Mutations in a minibinder against DNA polymerase IV

An alanine near the start of a helix, offering both its backbone and its small side chain, marks this site on the UmuC domain of DNA polymerase IV from Methanoculleus marisnigri. All structures here were computed, and every effect on binding is a prediction rather than a measurement.

Target sequence: VLHVDMDSFFASIEVRRDPSLAGRPVIVGADPKGGAGRGVVSTCSYEARRYGVHSGMPISRAFDLCPHGVYLPVDRPFYASVSVEIMALLSRHAGRIEQVSIDEAYLDVSDAGSFPAAGALAAAIKREVREETGLTCSVGVAPGKAVAKIASDFQKPDGLTIVRPDEVAGFLASLPVGRIPGIG

Starting 63-residue minibinder: KLSEEEKEREFRKMKREYEEAEREAKRNGRNTTKVTYYFLLYAYDFSKEIGDLDFFTWLVKKF

That alanine, target Ala146, shared a backbone hydrogen bond with the binder's last residue, Phe63. The binder's second helix laid Thr36, Tyr37 and Leu40 across a hydrophobic target patch including Ala146, Val147, Ile150 and Leu172. Its third helix set Phe56 and Val60 against target Val168. Each design was compared with the parent sequence, the best one so far, and all mutations were in the binder.

The first design, K34E+Y44L+E49K+F63V, was predicted to bind better and became the parent sequence. Binder Val63 kept the phenylalanine's contacts with target Ala146 and added a backbone hydrogen bond to target Lys145. Binder Leu44 took over the contact with target Ala169, Glu34 lost most of the lysine's contact with target Ile180 and Pro181, and position 49 stayed off the interface. No single mutation could be credited from this design alone.

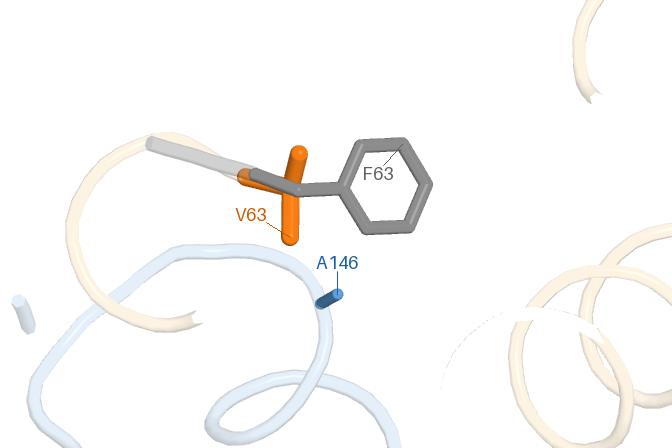
F63V beside target Ala146, with the old side chain in gray, the new one in orange and the target in blue. In every panel, a dashed line is a polar contact in that particular model; the text goes by what most predictions agree on, which may be fewer bonds.

Y37F left predicted affinity about level and was not kept. Removing the hydroxyl cost a hydrogen bond to the backbone of target Leu172, but the ring still lay against target Ile150, Leu172 and Leu175, trading Ile180 for Val177 and Ile183. The bond seemed dispensable, though new polar contacts with target Lys149 may have compensated.

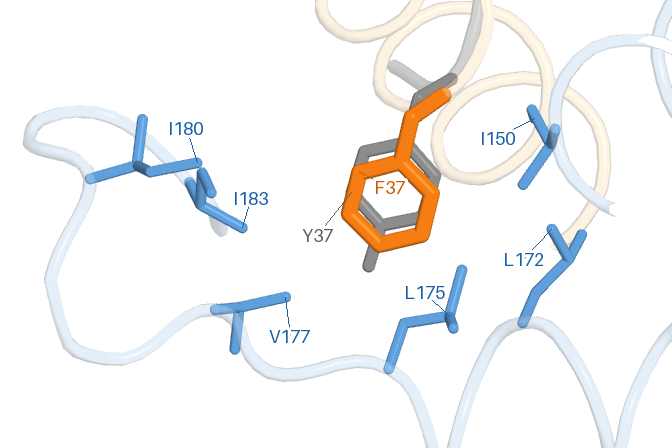
Y37F among target Ile150, Leu172, Leu175, Val177, Ile180 and Ile183.

With V63M, predicted binding was essentially unchanged, so valine stayed. Methionine preserved the backbone bonds to target Lys145 and Ala146 and still rested on Ala146, suggesting room for a longer, flexible side chain.

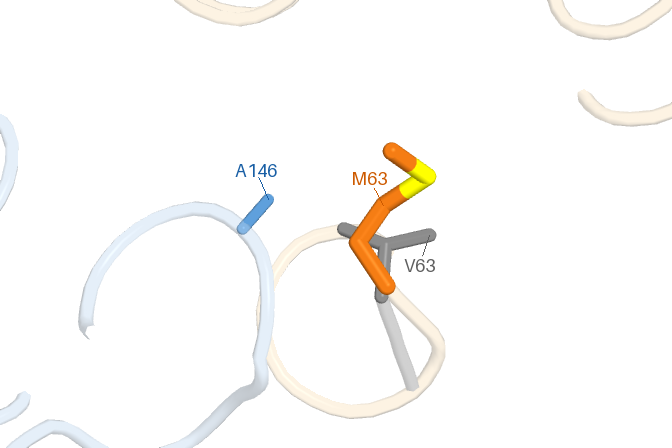
V63M next to target Ala146.

Predicted affinity decreased sharply for N31M+L44Y+V60L+V63F. In the parent sequence these positions had touched target Ile183, Ala169, Val147 and Ala146, respectively. The mutant could not be placed reliably on the target, so its contacts could not show which mutation was responsible.

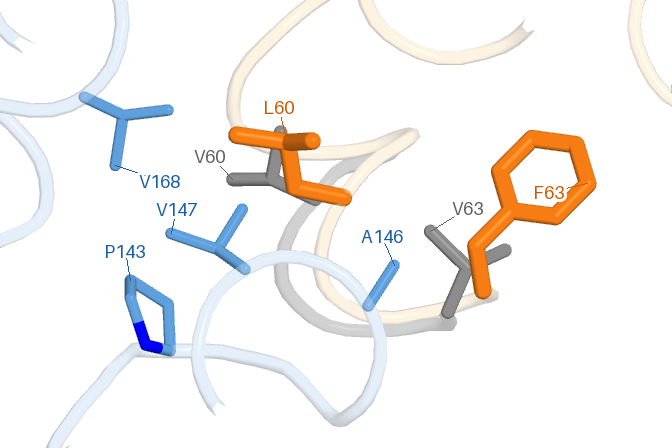
V60L and V63F with target Pro143, Ala146, Val147 and Val168.

V63F alone was predicted to bind worse. Phenylalanine held on to target Ala146 but lost the backbone bond to target Lys145, perhaps because the bulky ring shifted the end of the binder chain. This reversal suggested that valine had contributed to the first design's gain.

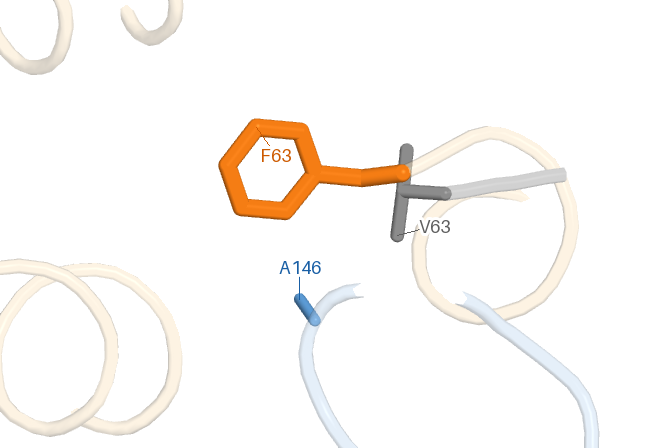
V63F beside target Ala146.

L40Y brought a large decrease in predicted affinity. Binder Leu40 had nestled among target Ala146, Val147 and Leu172, whereas the tyrosine design had no dependable binding position. The center of the patch was probably too tight for a larger ring with a polar tip.

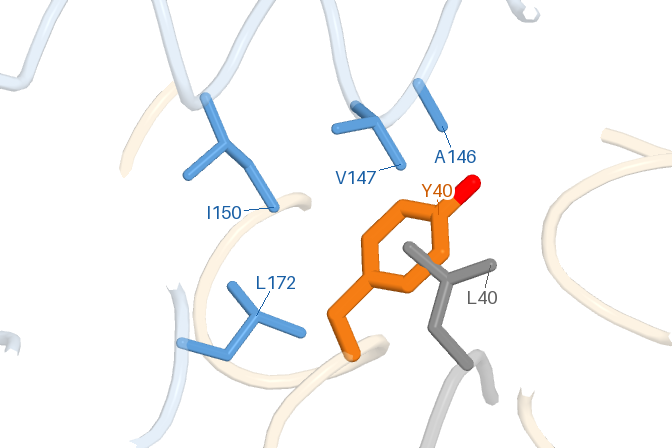
L40Y with target Ala146, Val147, Ile150 and Leu172.

L41I made no appreciable difference to predicted binding and was set aside. Leucine and isoleucine each only grazed target Leu172, consistent with a rim position where branching mattered little.

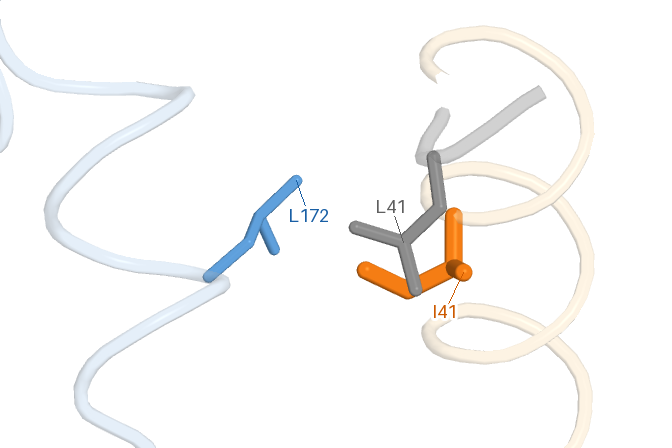
L41I near target Leu172.

The design T33K+L40Y+K61N was predicted to bind far worse. Binder Thr33 had leaned on target Ile150 and binder Lys61 had brushed target Pro143 and Gly144, but the new complex was too uncertain to interpret. L40Y had caused a large loss by itself and was probably sufficient here, leaving the other mutations untested in effect.

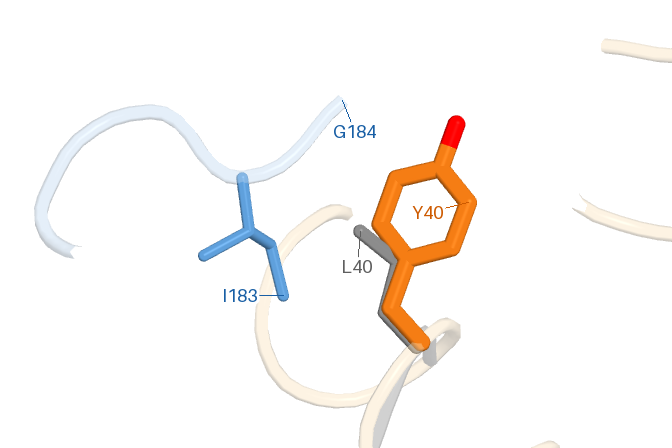
L40Y with target Ile183 and Gly184, the old binder overlaid on the new pose.

Predicted affinity decreased with V63L. Leucine retained the backbone bonds to target Lys145 and Ala146 but gave up valine's packing against Ala146. Backbone bonding alone was apparently not enough, and side-chain shape seemed to count too.

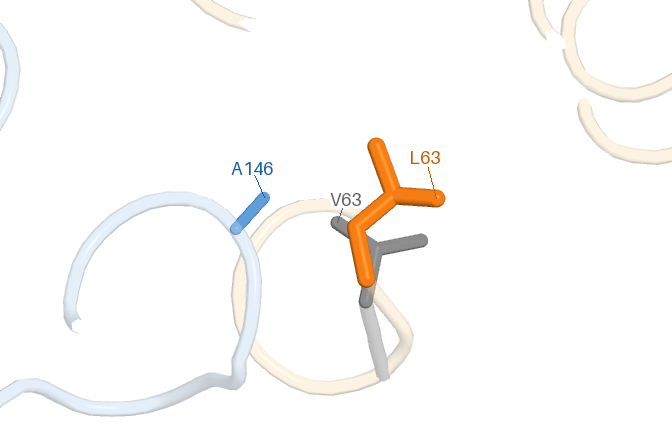
V63L alongside target Ala146.

T33E+Y37M+V63F was predicted to bind slightly worse. Binder Glu33 put a negative charge near target Asp153, a likely repulsion. Binder Met37 lay against target Ile150, Leu175 and Val177 without the tyrosine's bond to Leu172, and binder Phe63 again lacked the bond to target Lys145. The contacts did not clearly explain why the loss was milder than for V63F alone.

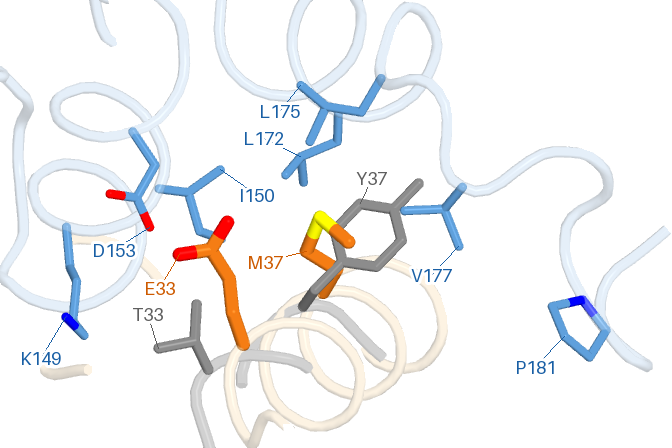
Y37M and T33E with target Lys149, Ile150, Asp153, Leu172, Leu175, Val177 and Pro181.

V63D decreased predicted affinity. Aspartate touched target Gly144 and Lys145 and hydrogen bonded to the backbone of Lys145 and Ala146, but the backbone-to-backbone pairing and the packing against Ala146 were gone. A carboxylate can suit the start of a helix, yet here it seemed a poor substitute for valine's fit.

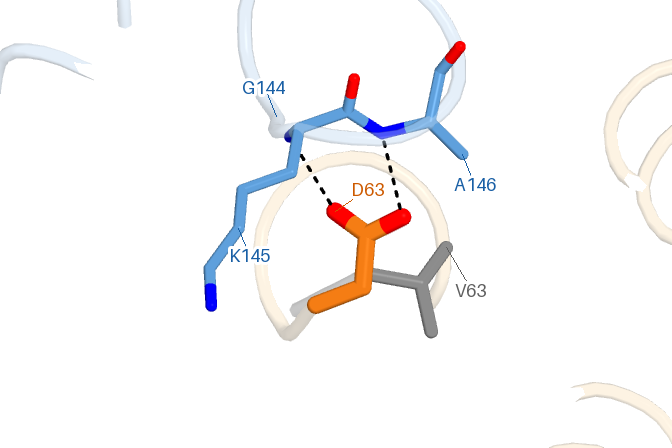
V63D with target Gly144, Lys145 and Ala146.

With L41R, predicted affinity increased, and this design became the parent sequence. Leucine had skimmed target Leu172, and arginine reached Leu172 and Ala173 just as lightly. A charged side chain may suit a partly exposed rim better than leucine or isoleucine, but these faint contacts did not account for the gain.

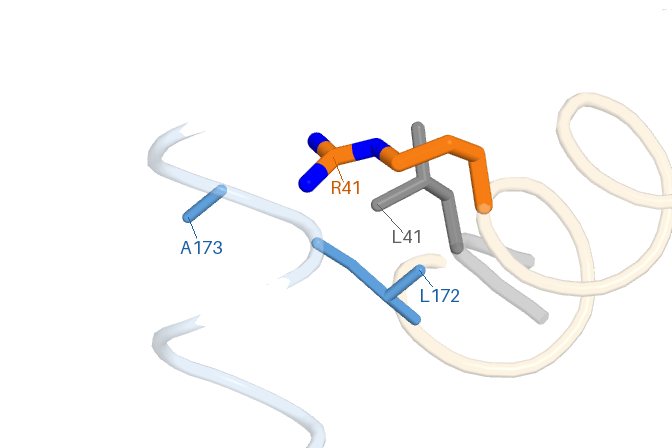
L41R near target Leu172 and Ala173.

N31S+T36A+K61E+V63L was predicted to bind about as well as the parent sequence, which was retained. Binder Ala36 kept the threonine's contacts with target Ala146 and Ile150 but not Lys149, and binder Leu63 kept only the backbone bond to Ala146. Binder positions 31 and 61 had little contact before or after. Gains elsewhere, including a bond from binder Tyr38 to the backbone of target Gly178, may have offset the losses.

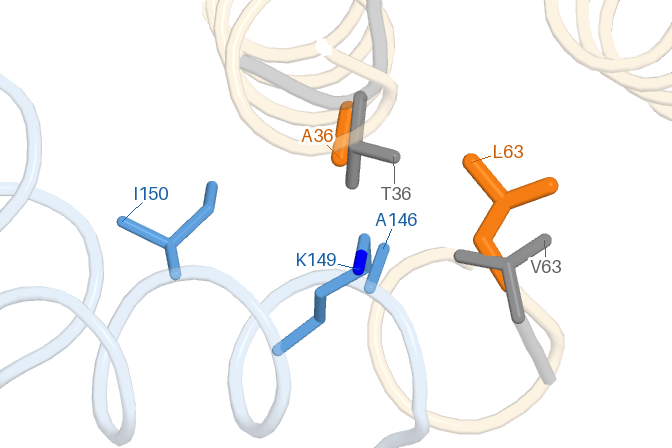
T36A and V63L with target Ala146, Lys149 and Ile150.

F11L+E19K+V60I increased predicted affinity and was carried forward. Binder Ile60 covered target Val147 and Val168 as valine had, possibly more fully, while binder Phe56 lost touch with target Ala169. Positions 11 and 19, in the binder's first helix, made no lasting target contact in either design. They could have acted through the fold, so the gain belonged to the set.

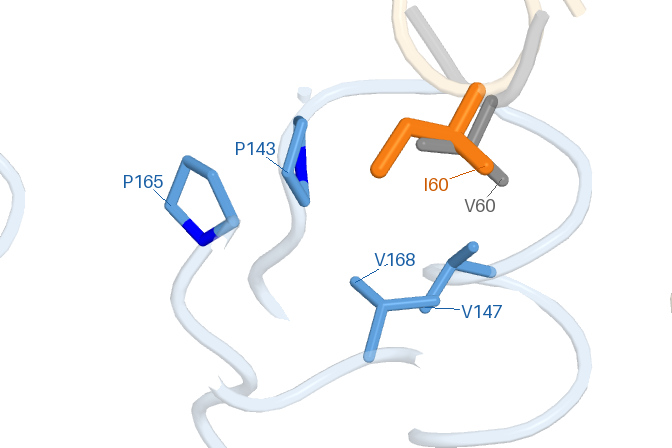
V60I among target Pro143, Val147, Pro165 and Val168.

Y38D was predicted to bind slightly better and was kept. The tyrosine had hydrogen bonded to the backbone of target Val177, whereas aspartate made no persistent contact, and binder Asn31 also lost its bond to target Gly182. These losses left the small gain unexplained.

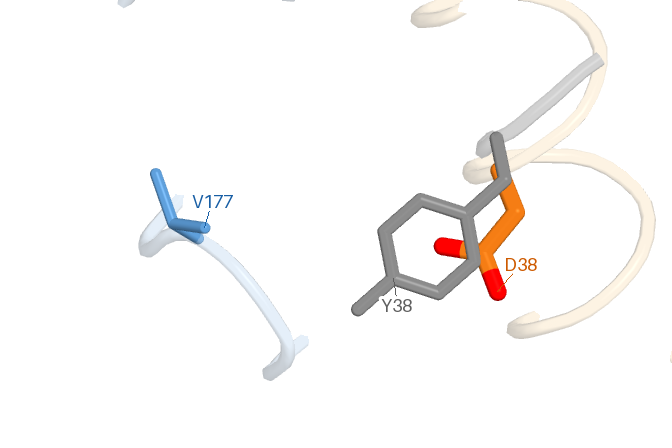
Y38D near target Val177.

This last design was the best overall, carrying F11L+E19K+K34E+Y38D+L41R+Y44L+E49K+V60I+F63V. It was predicted to bind far better than the starting minibinder, with moderate confidence in the modelled interface.

Final sequence: KLSEEEKERELRKMKREYKEAEREAKRNGRNTTEVTYDFLRYALDFSKKIGDLDFFTWLIKKV

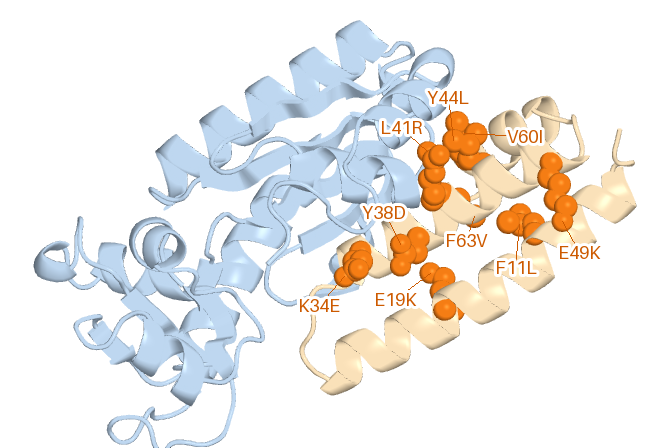
The final complex, with the target in pale blue, the binder in pale orange and side chains that differ from the start as orange spheres.

The predictions favored a binder that covered the target's hydrophobic patch with closely fitting side chains. Binder Leu40 sat at the center, on target Ala146, Val147 and Leu172, while either tyrosine or phenylalanine at binder position 37 covered target Leu172 and Leu175. Binder Leu44, Phe56 and Ile60 extended the nonpolar surface over target Ala169, Val168 and Val147, and binder Thr32, Thr33 and Thr36 met the polar edge at target Lys149 and Asp153, though none of these was tested singly. Binder position 63 did best with valine or methionine, which combined backbone bonds to target Lys145 and Ala146 with packing against Ala146. At the binder's rim, the predictions favored arginine at 41 and, slightly, aspartate at 38. They argued against phenylalanine, leucine or aspartate at 63, and most strongly against tyrosine at 40.